The binder covers a patch of β-strands and neighboring loops on a cupin type-2 domain-containing protein from Capnocytophaga. Hydrophobic side chains line this surface, with lysines and arginines around them. Every structure here, and every judgment about binding, is a computational prediction rather than a measurement.

Target sequence: MRKYPLLLVLLPLGLQAQMKQIIEKEENVITDVMTASMLKDVTYKDDKPNVEVILETEFTKEVRITFKEGQIMKRHKAPRAIVVQVLEGKIDFEVGETIYQLNKGDFITLKATIVHELKALENSVVRLSLSKYETQEIEKSKK

Starting binder: MSASAKSYQEDIEEAKEKFKEKMKGAKNDDEYVEREDELMKEMEKKGYDDNFLNDLFYLQIKLAP

The starting binder, a 65-residue minibinder, meets the target with its second and third helices and is the first lead. Mutations are always in the binder, and each variant is built from and compared with the current lead.

Problem: Helix 3 receives D to G at position 50 and Y to E at position 58. D50 forms a salt bridge with target R80, and Y58 covers target V51, V53, K61 and V63. How does the variant fare?

Solution: It underperforms in silico. E58 pairs with target K61 but leaves V51 and V63, and G50 gives up its bridge. The new charge pair probably cannot repay both losses.

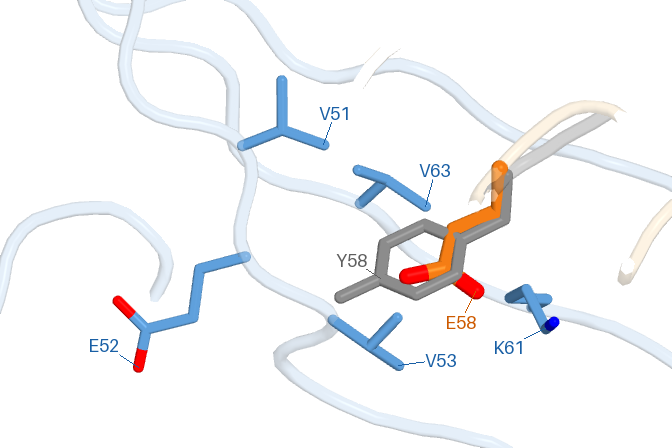
Y to E at position 58 near target V51, V53, K61 and V63, with the old side chain gray, the new orange and target residues blue. Throughout, dashed lines are the polar contacts of just the one model drawn; only those that persist from model to model count as bonds in the text.

Problem: What follows from D to T at position 49, a loop site without steady target contact, and D to I at position 50, the partner of target R80?

Solution: The ranking is essentially unchanged, and the lead stays. I50 lies against target R80, K132, Y133 and E134, while binder E44 picks up a bridge to R80, plausibly compensating for the aspartate.

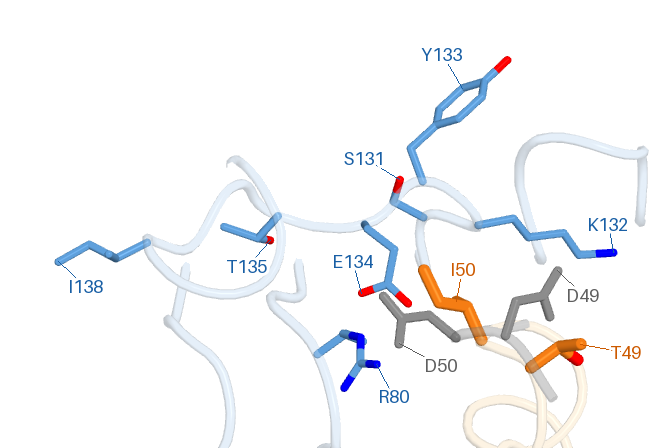
Mutations to T49 and I50 near target R80, K132 and Y133.

Problem: N54 touches target L130 and hydrogen-bonds to the S131 backbone. F57 rests against target H76 through P79 and L130. What do N to Q at position 54 and F to S at position 57 do?

Solution: The variant ranks far worse, with no reliable docking predicted. Losing the ring is the likelier cause, since serine cannot fill its space.

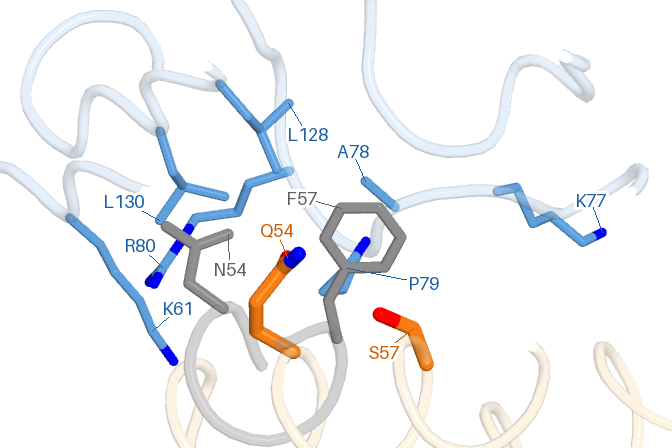
Mutations to Q54 and S57 near target A78, P79 and L130.

Problem: Consider N to Y at position 54, beside target L130 and S131, with P to W at position 65, which grazes target K48. Do larger rings help?

Solution: This is a poorer predicted binder. Y54 bonds to the target's A81 backbone instead of S131, and W65 reaches target K48 and I72 through K74. Binder K62 loses its backbone bond to K48, so the added bulk may disturb existing contacts.

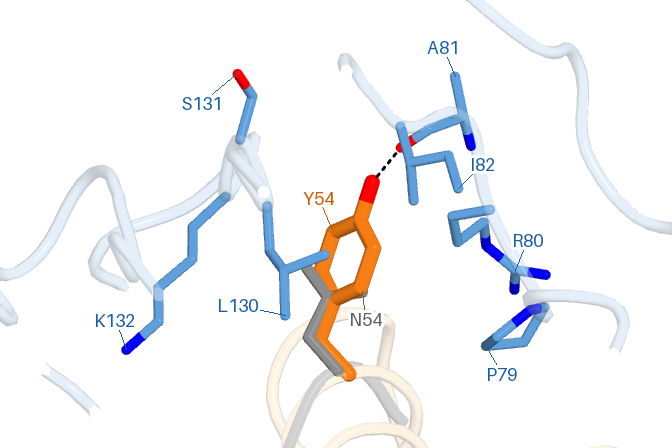
N to Y at position 54 near target A81, L130 and S131.

Problem: D30 in helix 2 pairs with target R75, and D55 pairs with target K61 near the like-charged E56. What comes of D to L at position 30 and D to Q at position 55?

Solution: The variant underperforms badly and cannot be placed with confidence. Removing two acids that face basic residues is a plausible cause, though their shares are unknown.

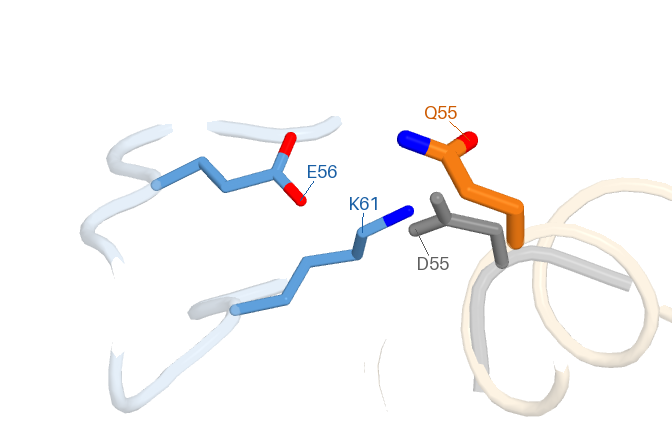
D to Q at position 55 near target E56 and K61.

Problem: Take D to Y at position 49, which lacks steady contact, and F to K at position 57, whose ring meets target P79 and L130. What happens?

Solution: It ranks far worse, again without a dependable binding mode. Lysine probably suits this largely hydrophobic site poorly, especially beside target K77.

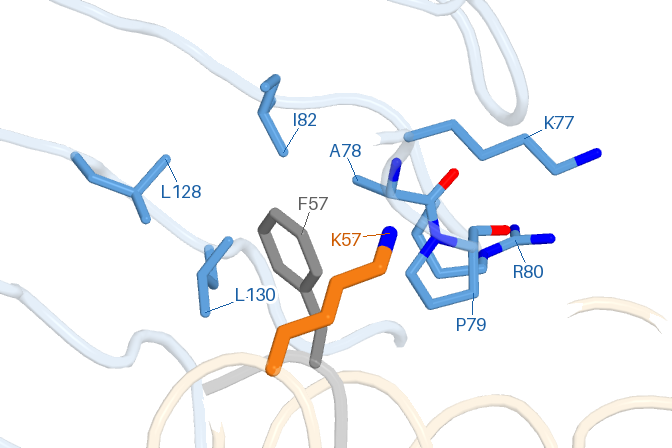
F to K at position 57, overlaid on the lead's pose near target K77, P79 and L130.

Problem: Y32 has no steady target contact, while F57 sits against the target's H76–P79 loop. How do Y to R at position 32 and F to Y at position 57 compare with the lead?

Solution: The variant outperforms it in silico and becomes the current lead. R32 hydrogen-bonds to the target's R75 backbone. Y57 keeps most of the ring contacts and bonds to target H116. Either new bond could contribute.

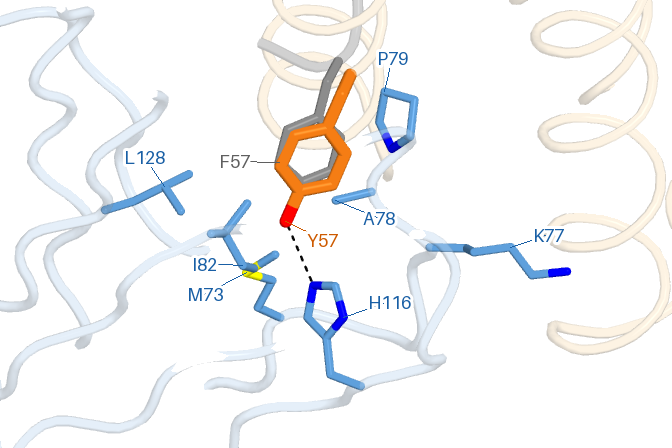
F to Y at position 57 near target P79, H116 and L128.

Problem: Helix 3 takes D to Y at position 55, Y to V at position 58 and I to L at position 61. The old residues meet, respectively, target K61, the valine patch around V53, and V51, M73 and H76. What is the effect?

Solution: The variant ranks worse. L61 keeps the same partners, but Y55 loses the salt bridge and V58 touches only target K61. Those two losses look responsible.

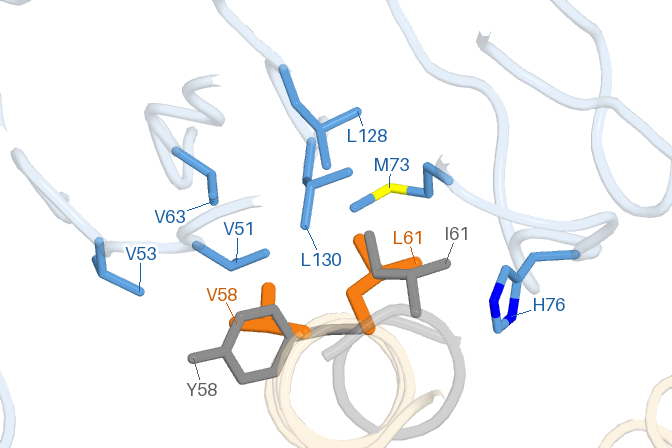
Mutations to V58 and L61 near target V51, V53, V63 and M73.

Problem: L53 touches target P79, N54 meets target L130 and S131, and Q60 skims target H76. What results from L to F at position 53, N to Q at position 54 and Q to M at position 60?

Solution: This better predicted binder takes over as the current lead. F53 and Q54 both extend to target R80, and Q54 keeps the S131 bond; M60 makes no steady contact. Binder D55 also gains a bridge to target K132. Fuller coverage of the loop may explain the gain.

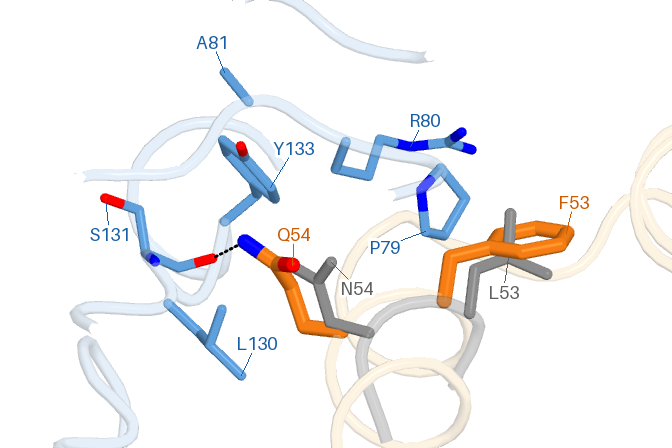
Mutations to F53 and Q54 near target P79, R80 and S131.

Problem: D30 pairs with target R75, E36 brushes target H76, and K62 bonds to target K48 and V51. How do D to N at position 30, E to Q at position 36 and K to R at position 62 fare?

Solution: They underperform by a wide margin, and the binder shifts. N30 and Q36 have no steady partners, while R62 moves to target R75 and H76. Anchors on both helices are lost, which may account for the drop.

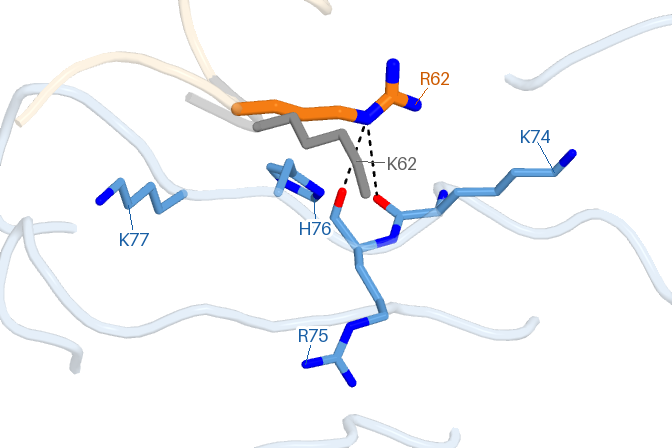
K to R at position 62 near target R75 and H76, with the lead overlaid on the variant's pose.

Problem: V33 touches target R75 and K77, and I61 touches target V51 and M73. What about V to I at position 33 with I to M at position 61?

Solution: The variant is a poorer predicted binder. I33 keeps its partners, but M61 trades its own for target L128, and binder Y57 loses its bond to target H116. Methionine may unsettle the neighboring ring.

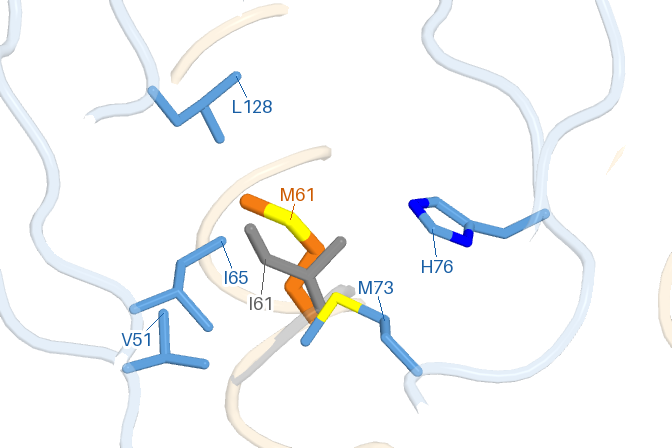
I to M at position 61 near target V51, M73 and L128.

Problem: N51 meets target K132 and Y133, Y57 bonds to target H76 and H116, and K62 holds target K48 and V51. What follows from N to D at position 51, Y to S at position 57 and K to L at position 62?

Solution: The variant ranks far worse, and its placement is uncertain. As before, removing the ring at 57 is the main suspect.

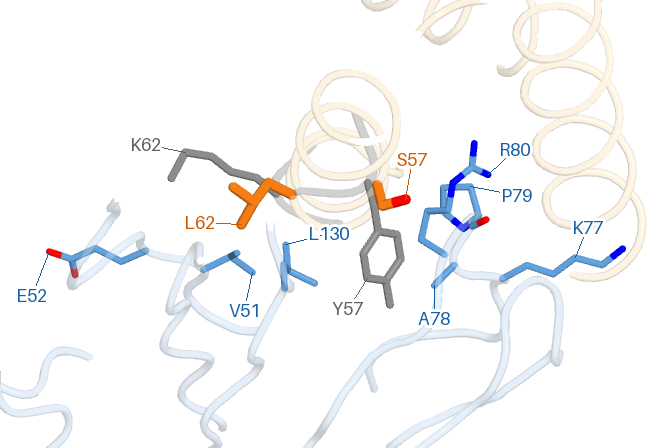
Mutations to S57 and L62, overlaid on the lead's pose near target V51, P79 and L130.

Problem: Y57 bonds to two target histidines, and Y58 covers the valine patch. Can Y to W at position 57 and Y to F at position 58 serve instead?

Solution: The variant underperforms heavily in silico. F58 keeps the same partners, while W57 exchanges both histidine bonds for one to the target's K77 backbone. Binder E44 and D55 each lose a bridge. Aromatic character alone seems insufficient.

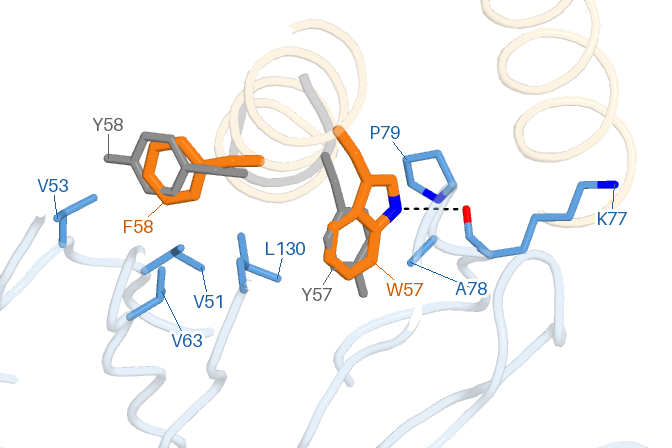
Mutations to W57 and F58 near target V53, K77 and P79.

Problem: D30 pairs with target R75, Q54 touches target R80, L130 and S131, and L63 grazes target K48. What do D to E at position 30, Q to N at position 54 and L to M at position 63 achieve?

Solution: The variant ranks worse. E30 loses the bridge despite keeping its charge, N54 no longer reaches target R80, and M63 remains peripheral. Side-chain length appears to matter.

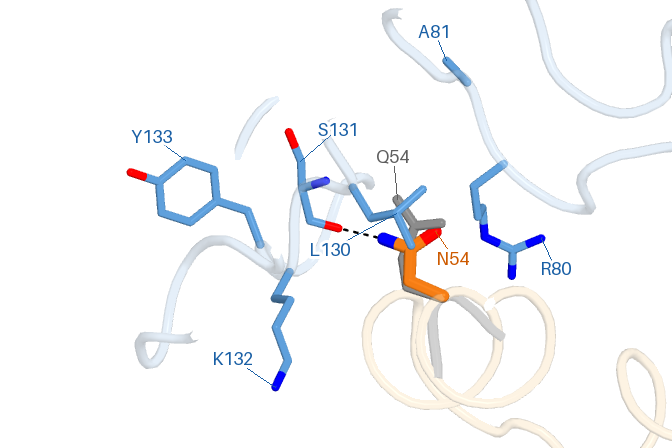
Q to N at position 54 near target R80, L130 and S131.

Problem: R32 bonds to target R75, E44 pairs with target R80, and I61 meets target V51 and M73. How do R to S at position 32, E to A at position 44 and I to V at position 61 perform?

Solution: The result is a much poorer predicted binder. V61 keeps its contacts and adds target H76, but S32 and A44 lose theirs, pointing to the missing polar anchors.

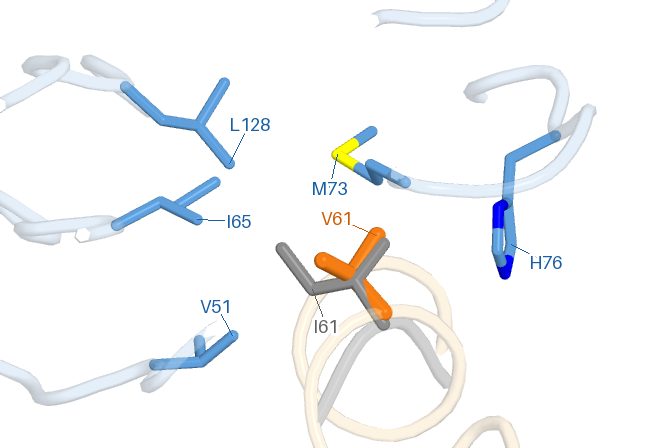
I to V at position 61 near target V51, M73 and H76.

Problem: Helix 2 receives L to F at position 39 and K to E at position 45. Neither old residue steadily touches the target. What is the outcome?

Solution: The variant ranks better and becomes the current lead. Neither new residue has a steady target contact, and small shifts elsewhere do not clearly explain the gain.

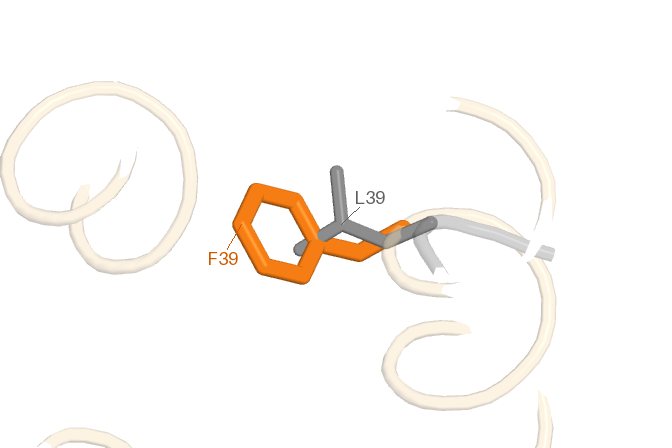
L to F at position 39, with no target residue close enough to draw.

Problem: R32 bonds to the target's R75 backbone, and L63 lightly touches target K48. What comes of R to Q at position 32 and L to P at position 63?

Solution: The variant underperforms sharply, with no trustworthy docking. Proline may distort the end of helix 3, and the arginine's bond may be lost too.

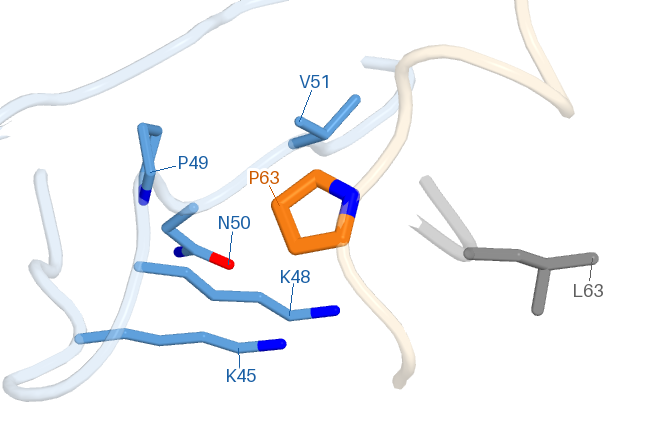
L to P at position 63, overlaid on the lead's pose near target K48 and V51.

Problem: D30 pairs with target R75, and E36 skims target H76. How do D to Y at position 30 and E to G at position 36 rank?

Solution: They rank far worse. Y30 lies against R75 without a salt bridge, and G36 has no steady contact. The lost charge pair and glycine's weak helix preference could both contribute.

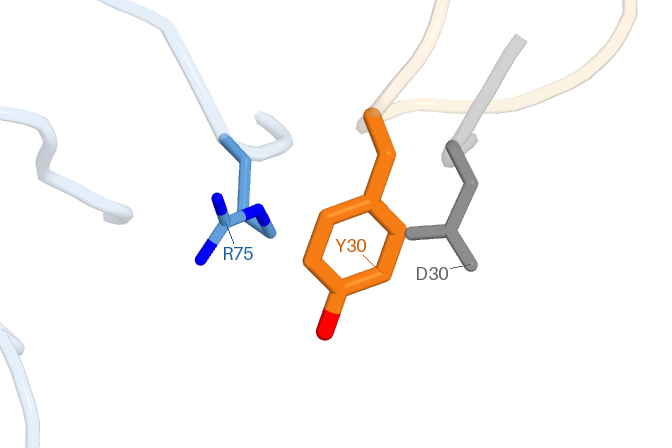
D to Y at position 30 beside target R75.

The best design carries R32, F39, E45, F53, Q54, Y57 and M60. It ranks far better than the start, with a confidently predicted interface.

Final binder: MSASAKSYQEDIEEAKEKFKEKMKGAKNDDERVEREDEFMKEMEEKGYDDNFFQDLYYLMIKLAP

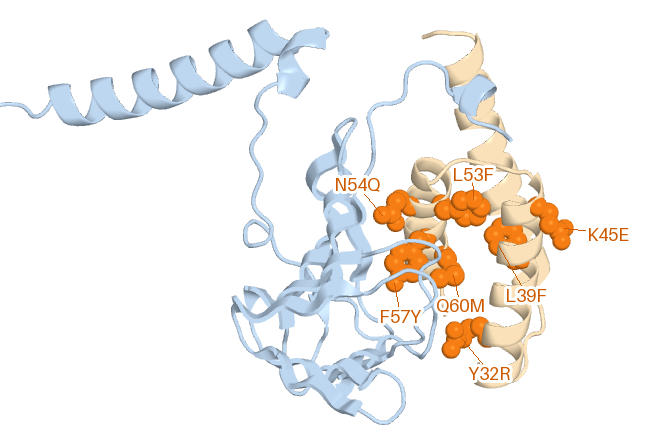
The final complex, with the target pale blue, the binder pale orange and changed side chains as orange spheres.

Because mutations come in groups, individual credit remains an inference. The predictions favor tyrosine at binder position 57, its ring against target P79 and L130 and its hydroxyl reaching H76 and H116. They also favor Y58 over the target's valines, I61 against target V51, and F53 and Q54 along the target's P79–A81 loop.

Around that center, the favored binder offers acids to basic target residues: D30 to R75, D37 to K77, E44 and D50 to R80, and D55 to K61 and K132. Of these, D50 appears replaceable by isoleucine. Binder R32, N51, Q54 and K62 add hydrogen bonds to the target backbone. The predictions disfavor serine, lysine or tryptophan at 57, nonaromatic residues at 58, replacing D30 or R32, and proline or glycine within the contacting helices.